Q: The target is a pyridoxamine 5'-phosphate oxidase family protein: MALEGAERIDEFISEAKVFFLATVDGDKPKNRPLGFHLLKDGKIYFGVGNFKDVYKQMEANPYVEIVALVETDFLRYYGKAVFEETYDMADAIVAGNEFLQGIYNDETGFKLAIFHLEEATAEIRDITGKINESYNF

The starting binder is a nanobody: ELQLVESGGGLVQAGGSLTVSCAASGRTSFIEFWGWSRQAPGKERELVAVISSRGSTNYADTVKGRFTISRDNAKNTLYLQMNSLKPEDTAMYYCAALDDIFDGEIYWGQGTQVTVSG

Folding the sequences together gives this model.
């Protein structure tokens, strides 16, 4: 991922505060708001609990789209979700927040699954639908 | 959208008991995890207790056996019963929730002060 493109997308998502993750459930679309994102080493990371339906949907079909809205401009960021092979990043995130530690631990058996997008396209469009910015990854 | 308001804090003697409450409003039917953290002056915020939507609980070691977390879904209210209070329990107590619909987002209340004298 190009650093400038990733920084721009992360900045857009930060300004939007809430973004929406679309997934495929068999032959049906599903969509929900998310709030966590982290720019690190040129990649934007997102998280879902491994106990959620969204996690199971993404395991079955990794193609997703993220949409965010800032005033009348909107981001479409879509590609293949790739989960981290280890829990090192998830453990670091959980270690930084005591409430998450109460949820994601050995007693509950829950894990925070971290993913980024590969083979991805990002478009920032205005109210007319015109693509004003475009990035490929 | 989900709003949390704590109440019930106050001054209590060491060895005494106090219940703090957290009222949720807005989109409350999908709170997956609901809990309490606390922050004493000059200290980092620390977990106190969490309860899942299915009723499973987890407590910080410092409060196990003395504190009980519970939720009343009909009243959209979370409770923390605090017994055998110690001066070390003096802190601002914050309600926190992880909403099933906003995966990964934590909502916080503004806090209620508990002061344990003696």
């Amino acid at each position: 991922m190009a650093l400038e493109g990733a920084e721009r997308i992360d900045e857009f998502i930060s300004e939007a505060k809430v973004f929406f993750l679309a997934t495929v459930d068999g032959d049906k679309p599903k969509n929900r708001p998310l709030g966590f994102h982290l720019l690190k080493d040129g990649k934007i990371y997102f998280g879902v609990g491994n106990f959620k339906d969204v996690y199971k949907q993404m395991e079955a079909n990794p193609y997703v789209e993220i949409v965010a809205l800032v005033e009348t401009d909107f981001l479409r960021y879509y590609g293949k979700a790739v989960f981290e092979e280890t829990y090192d990043m998830a453990d670091a995130i959980v270690a930084g927040n005591e409430f998450l530690q109460g949820i994601y631990n050995d007693e509950t058996g829950f894990k925070l699954a971290i993913f980024h997008l590969e083979e991805a396209t990002a478009e920032i469009r205005d109210i007319t639908g015109k693509i004003n910015e475009s990035y490929n990854f | 959208e989900l709003q949390l308001v704590e109440s019930g804090g106050g001054l209590v003697q060491a060895g005494g008991s106090l219940t703090v409450s957290c009222a949720a409003s807005g989109r409350t039917s999908f709170i997956e995890f609901w809990g309490w953290s606390r922050q004493a002056p000059g200290k980092e915020r620390e977990l106190v207790a969490v309860i899942s939507s299915r009723g499973s609980t987890n407590y910080a070691d410092t409060v196990k056996g003395r504190f009980t977390i519970s939720r009343d879904n009909a009243k959209n209210t979370l409770y923390l019963q605090m017994n055998s209070l110690k001066p070390e329990d003096t802190a601002m107590y914050y309600c926190a929730a992880l909403d099933d619909i906003f995966d990964g987002e934590i909502y916080w209340g503004q806090g209620t002060q508990v002061t344990v004298s003696g």

Where do they meet?

A: Every structure here is computed, and every verdict on binding comes from a prediction rather than a measurement. Numbering runs sequentially along each chain, without an antibody scheme.

The binder's framework and CDR loops gather around a helical stretch carrying target Glu98, Phe99, Leu100 and Ile103. Binder Arg45 forms a salt bridge with target Glu98, while CDR1 and CDR3 reach target Phe51 and Lys52 in a loop.

Q: Binder Ser56 in CDR2 has no steady contact, and Gly104 in CDR3 grazes target Phe36. What do S56R and G104L do?

A: Predicted affinity rises, making this the running best. Arg56 hydrogen-bonds to the backbone of target Glu107 and Thr108, and Leu104 nestles against target Phe36, Ile93, Leu100 and Leu112. Covering that hydrophobic patch plausibly helps, though either mutation could be responsible.

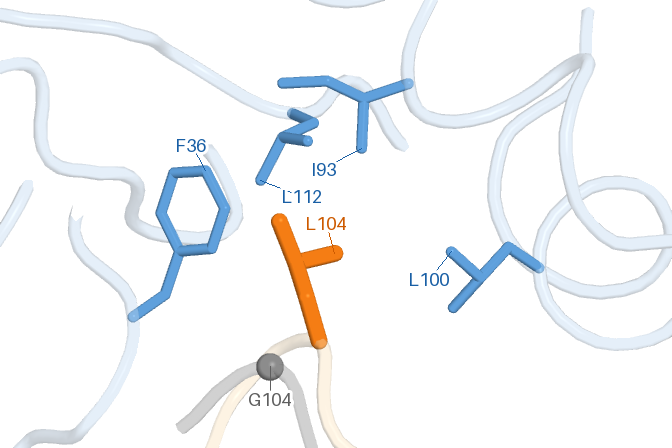
G104L beside target Phe36, Ile93, Leu100 and Leu112, with the old residue gray, the new orange and the target's blue. Only one of the repeated predictions is pictured each time, with dashes for its possible hydrogen bonds; the text counts only contacts that most of the models share.

Q: In CDR3, Leu98 touches target Leu100 and Ile103, and Ile101 touches target Pro33 and Leu34. How about L98N with I101F?

A: Predicted binding is essentially unchanged, so neither is kept. Asn98 retains target Ile103, while Phe101 lies against target Arg32 and Pro33. The design seems to trade contacts without a net benefit.

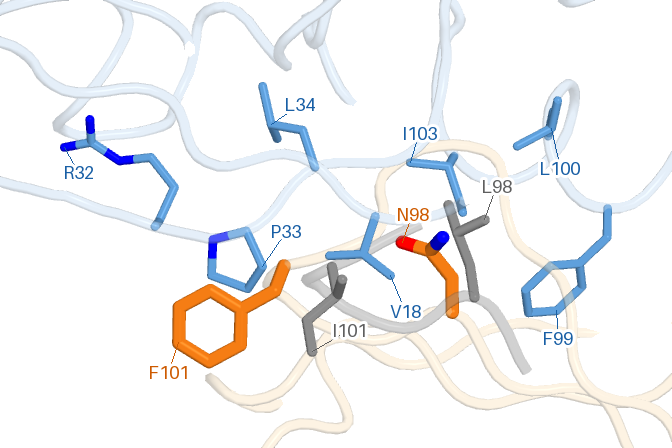
I101F and L98N near target Arg32, Pro33, Leu100 and Ile103.

Q: Binder Phe33 sits against target Phe51, Ile103 and Phe110, and binder Asp100 pairs with target Lys52. What follows from F33M and D100E?

A: The calculation strongly disfavors the pair, and the running best stands. No reliable pose emerges. Losing an aromatic ring among hydrophobic neighbors may be costly, but that mutation is not isolated.

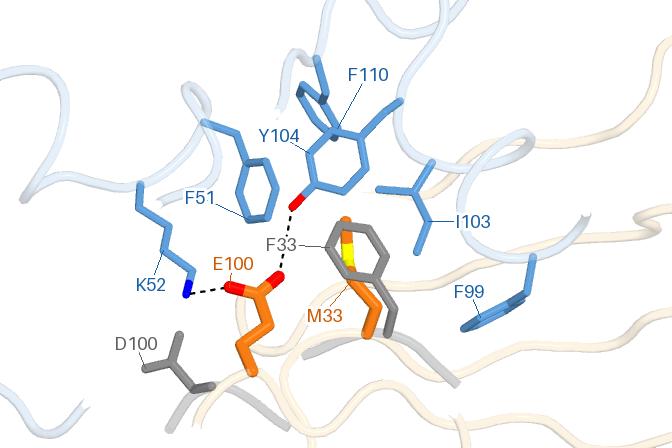
F33M and D100E with target Phe51, Lys52, Ile103 and Phe110.

Q: Take F33V, N58L, D103E and L104W. Binder Phe33 and Leu104 occupy their hydrophobic patches, Asn58 hydrogen-bonds to the backbone of target Gly102, and Asp103 pairs with target Lys52.

A: Predicted affinity falls sharply, and all four are dropped. The binder cannot be placed with confidence. Valine may be too small or tryptophan too large, but no contacts are available to check this.

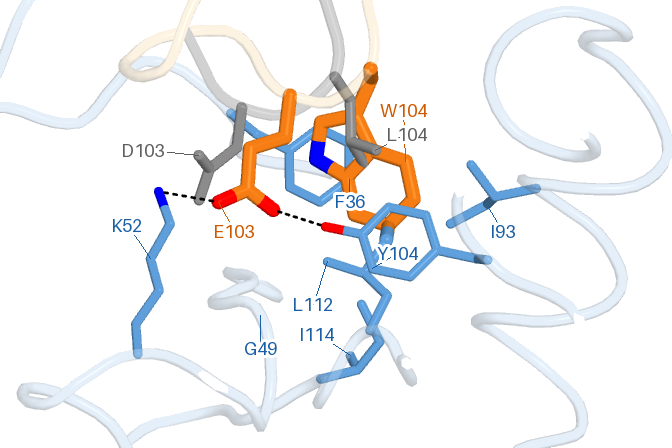
L104W and D103E among target Phe36, Lys52, Ile93 and Leu112.

Q: And G35I, N58I and I106Y? Binder Gly35 skims target Phe99, Asn58 has its hydrogen bond, and Ile106 rests on target Asn97, Phe99 and Leu100.

A: Predicted binding is greatly reduced, so the running best stays. There is no dependable pose to inspect, though added bulk around target Phe99 could crowd the helix.

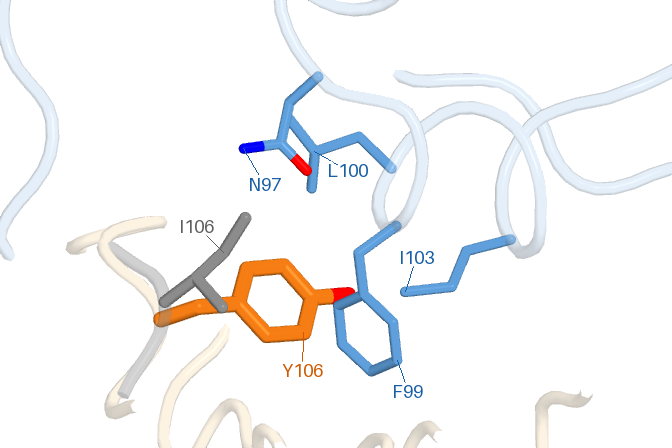
I106Y, overlaid on the earlier pose, beside target Asn97, Phe99 and Leu100.

Q: Glu32 in CDR1 leans on target Phe51, and binder Asp103 still pairs with target Lys52. What happens with E32D and D103G?

A: This design is favored by the calculation and becomes the running best. Asp32 takes over the salt bridge to target Lys52, Gly103 has no steady contact, and binder Arg56 gains target Phe110. The lysine may be better served from CDR1 than from position 103.

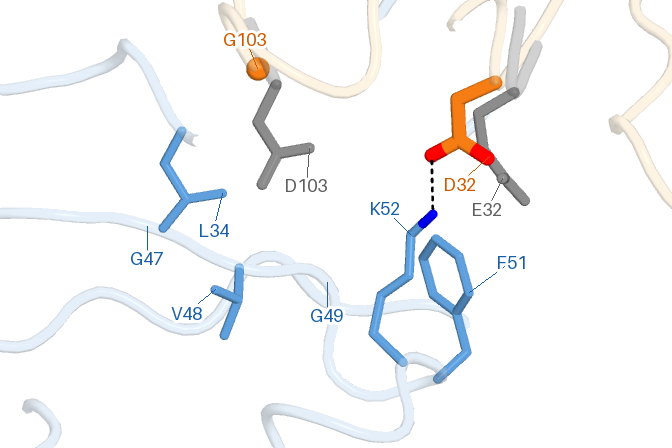
D103G and E32D around target Leu34, Phe51 and Lys52.

Q: Binder Asp32 now holds that bridge, and Val50 in CDR2 touches target Phe99. How do D32W and V50Y fare?

A: Predicted affinity drops steeply, and both are discarded. No convincing pose forms. Tryptophan cannot replace the acid's charge, and tyrosine may overfill the space beside the helix.

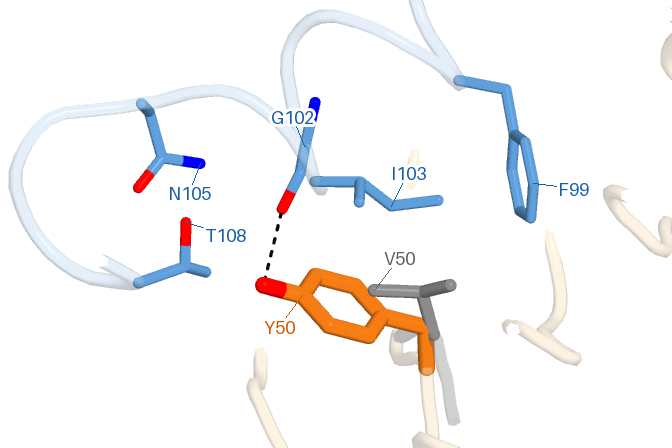
V50Y next to target Phe99, Gly102 and Ile103.

Q: What of R56N and I101G? Binder Arg56 contacts target Thr108 and Phe110. Binder Ile101 covers target Val18, Pro33 and Leu34 and shares a backbone hydrogen bond with target Gly35.

A: Predicted binding is reduced, leaving the running best in place. Asn56 has no lasting contact, and Gly101 makes only backbone hydrogen bonds, to target Leu34 and Gly35. These apparently do not repay the side-chain contacts lost at the two positions.

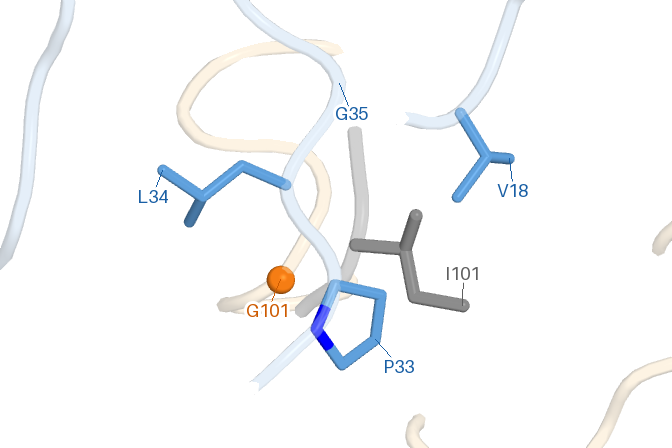
I101G alongside target Val18, Pro33, Leu34 and Gly35.

Q: Consider N58F, F102R and I106V. Binder Asn58 meets target Gly102 and Thr108, Phe102 meets target Val18 and Gly35, and Ile106 meets target Asn97, Phe99 and Leu100.

A: Predicted binding improves, and all three carry forward. Phe58 lies against target Thr108 and Phe110, Arg102 only brushes target Gly35, and Val106 keeps target Phe99 and Leu100. The new aromatic packing may outweigh the lost hydrogen bond, though the credit cannot be divided.

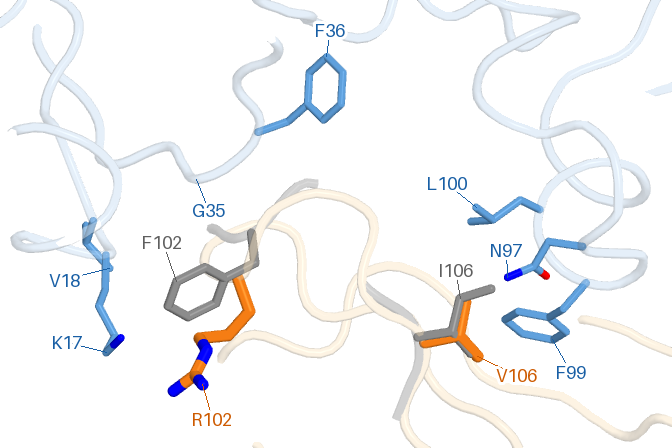
I106V and F102R with target Val18, Gly35, Phe99 and Leu100.

Q: With binder Asp100 paired to target Lys52 and Arg102 hardly engaged, what do D100Y and R102H change?

A: Predicted affinity stays about level, and the running best is retained. Tyr100 exchanges the salt bridge for contact with target Pro33, while His102 has no steady partner. Packing may compensate for the missing charge pair.

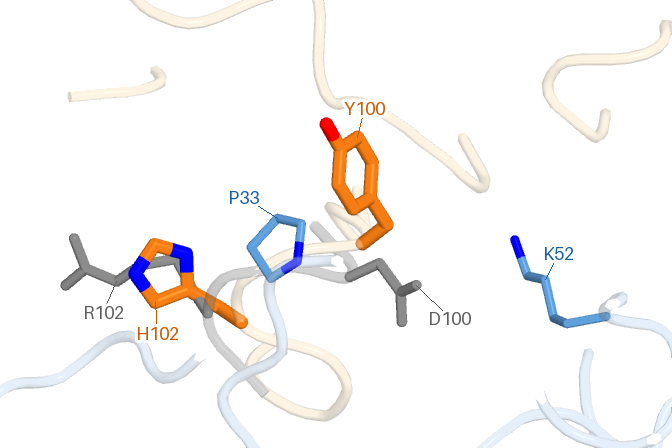
D100Y and R102H shown with target Pro33 and Lys52.

Q: Binder Gly35 lies just within reach of target Phe99, and Leu104 contacts target Phe36 and Leu112. What about G35M with L104V?

A: They are heavily disfavored by the calculation and left behind. Without a trustworthy pose, the reasons are guesses: methionine may lack room, and valine may fall short of the hydrophobic patch.

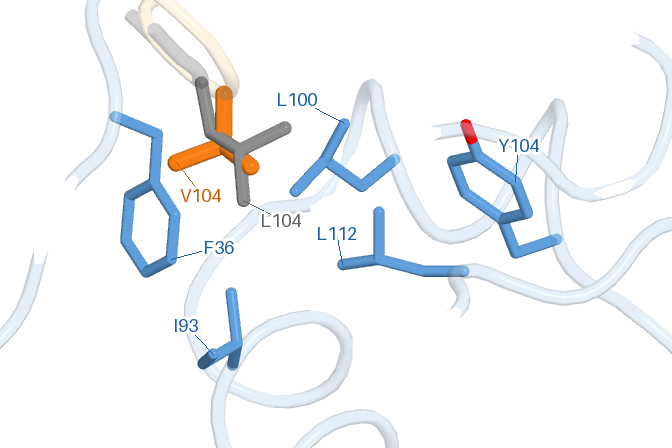
L104V facing target Phe36, Ile93, Leu100 and Leu112.

Q: D100E lengthens the binder acid paired with target Lys52, and G103R replaces a glycine that grazes target Gly35 and Phe36. The result?

A: Predicted affinity falls, so neither is adopted. Glu100 keeps the bridge and hydrogen-bonds to target Tyr104, while Arg103 touches target Gly35 and hydrogen-bonds to target His37. These added contacts do not explain the decline; perhaps the loop needs glycine's flexibility.

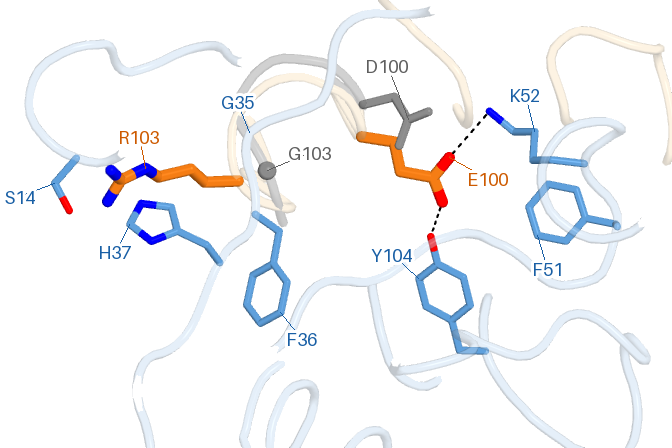
D100E and G103R near target Gly35, His37, Lys52 and Tyr104.

Q: S53T alters a CDR2 serine with no steady contact, and G103D alters that same lightly touching glycine. How does this design compare?

A: The calculation disfavors it, and the running best holds. Thr53 remains unengaged, and Asp103 regains its bridge to target Lys52. Binder Asp32 and Asp100 already serve that lysine in the running best, so another acid may not be worth losing the glycine.

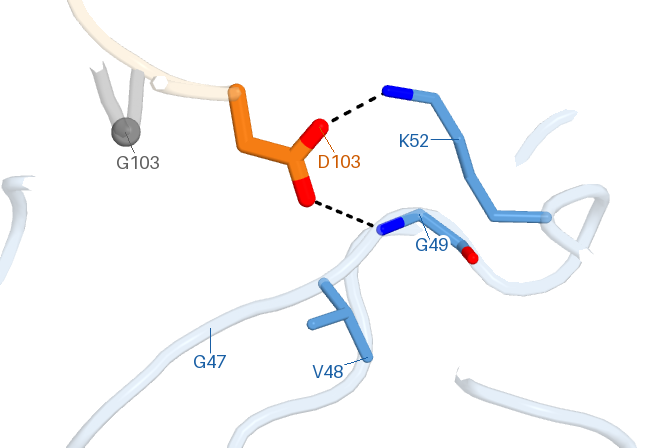
G103D beside target Gly47, Val48, Gly49 and Lys52.

Q: What about W34M, R54D, L98N and D100E? Binder Trp34 skims target Phe99, Arg54 has no steady partner, Leu98 touches target Leu100 and Tyr104, and Asp100 pairs with target Lys52.

A: Predicted binding is improved, giving a new running best. Glu100 keeps the bridge, touches target Leu34 and shares a backbone hydrogen bond with target Gly35. Asn98 retains target Leu100, while Met34 and Asp54 add no contacts.

Elsewhere, binder Phe30 gains target Pro33, Phe33 gains target Phe99, and Arg56 moves its hydrogen bond to the backbone of target Phe51. Binder Ser37 loses its bond to target Glu98, and Phe58 leaves target Phe110. Since L98N and D100E also appear in designs that bring no gain, the benefit may depend on the combination.

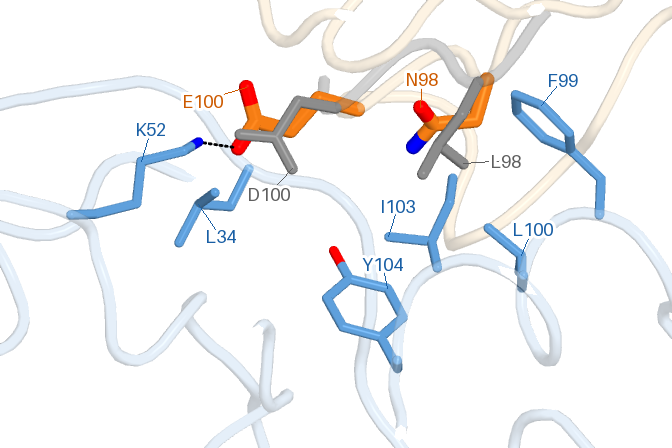
D100E and L98N among target Leu34, Lys52, Leu100 and Tyr104.

Q: Binder Arg56 now contacts target Phe51 and Phe110, close to the like charge of target Lys56. Binder Leu104 touches target Phe36 and Leu100. What do R56T and L104F bring?

A: Predicted affinity declines, and both are set aside. Thr56 keeps only target Phe110, while Phe104 adds target Ile93 and Leu112. Losing arginine's reach and hydrogen bond may cost more than the ring supplies.

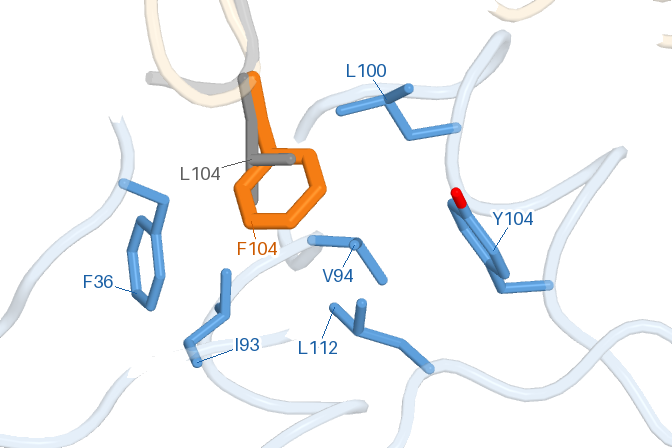
L104F against target Phe36, Ile93, Leu100 and Leu112.

Q: Take G35S, F58L, A97S and G103V. Binder Gly35 and Ala97 graze target Phe99, Phe58 rests on target Glu107 and Thr108, and Gly103 brushes target Gly35 and Phe36.

A: Predicted binding is much reduced, and none is kept. Ser35 presses on target Phe99, which Ser97 still only grazes. Leu58 meets target Thr108 and Phe110, and Val103 meets target Phe36. Binder Leu47 and Val50 both lose target Phe99, suggesting that even a small side chain at 35 may unseat it.

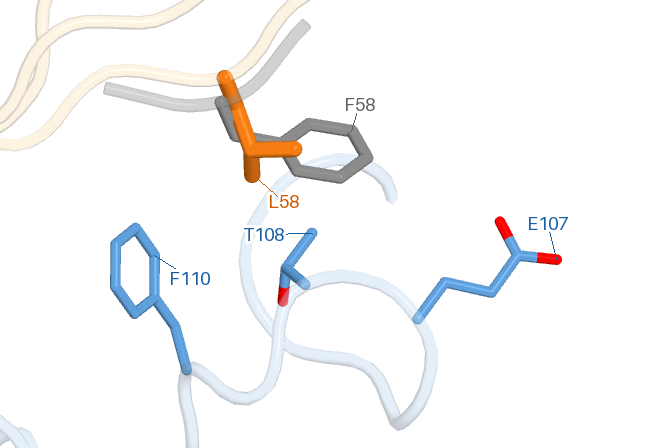
F58L by target Glu107, Thr108 and Phe110.

Q: And F33L, F58G, N98M and V106Y? Binder Phe33 contacts target Phe51, Phe99, Ile103 and Phe110, and Phe58 contacts target Glu107 and Thr108. Binder Asn98 and Val106 share target Leu100, with the valine also on target Phe99.

A: A large fall in predicted affinity leaves the running best as it is. Leu33 keeps only target Ile103, and Gly58 loses contact. Met98 stays on target Leu100, and Tyr106 touches target Asn97 and Phe99. Binder Arg45 also loses its salt bridge. Removing both phenylalanines probably strips away useful packing.

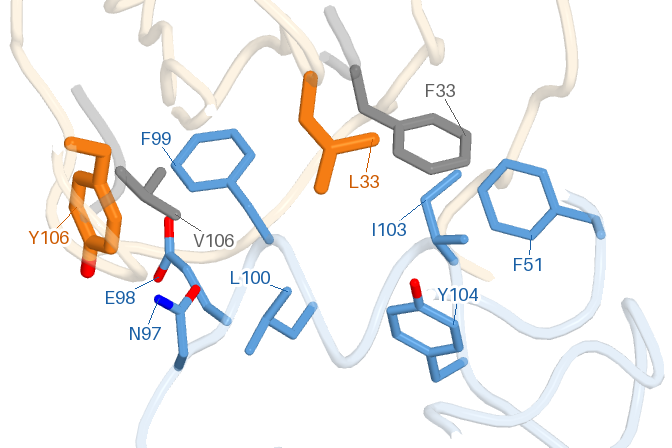
F33L and V106Y with target Phe51, Asn97, Phe99 and Ile103.

Q: How about G35V, F58L, A96L and V106L? Binder Gly35, Ala96 and Val106 all border target Phe99, and Phe58 lies on target Glu107 and Thr108.

A: This design is strongly disfavored by the calculation and is not retained. Its pose is uncertain, but enlarging three residues around one target ring plausibly leaves that ring too little room.

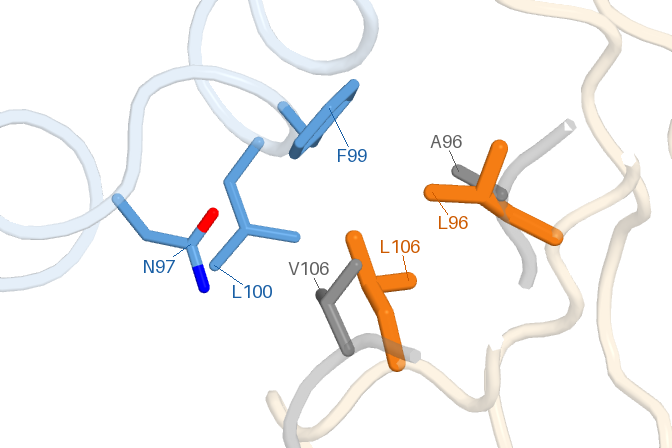
V106L and A96L around target Asn97, Phe99 and Leu100.

Q: Which design is best overall?

A: The one that adds W34M, R54D, L98N and D100E to the retained E32D, S56R, N58F, F102R, D103G, G104L and I106V. Its predicted binding is far better than the starting binder's, and its modelled interface is confident.

Its sequence is: ELQLVESGGGLVQAGGSLTVSCAASGRTSFIDFMGWSRQAPGKERELVAVISSDGRTFYADTVKGRFTISRDNAKNTLYLQMNSLKPEDTAMYYCAANDEIRGLEVYWGQGTQVTVSG

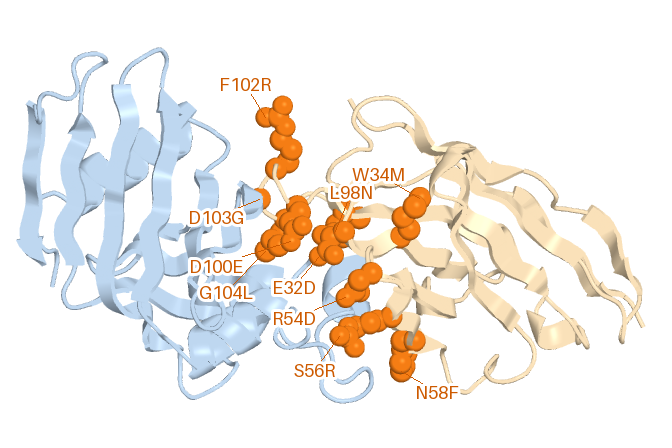
The whole final complex, with the target pale blue, the binder pale orange and side chains that differ from the start as orange spheres.

Q: What does this target want from a binder?

A: The predictions favor a roomy hydrophobic seat for target Phe99, lined by binder Phe33, Leu47, Val50, Ala96, Val106 and Trp108, with Arg45 pairing with target Glu98 alongside. They favor phenylalanine at binder positions 33 and 58, leucine at 104 for the patch around target Phe36, and arginine at 56 to reach the target's backbone. Acids at binder 32 and 100 suit target Lys52, although a design with tyrosine at 100 holds level. Glycine is preferred at binder 103.

The calculation disfavors designs that replace binder Gly35 or Phe33, add bulk around target Phe99, or shorten binder Arg56. Because the mutations come in groups, these preferences are inferred from recurring patterns, and extra contacts alone do not guarantee better predicted binding.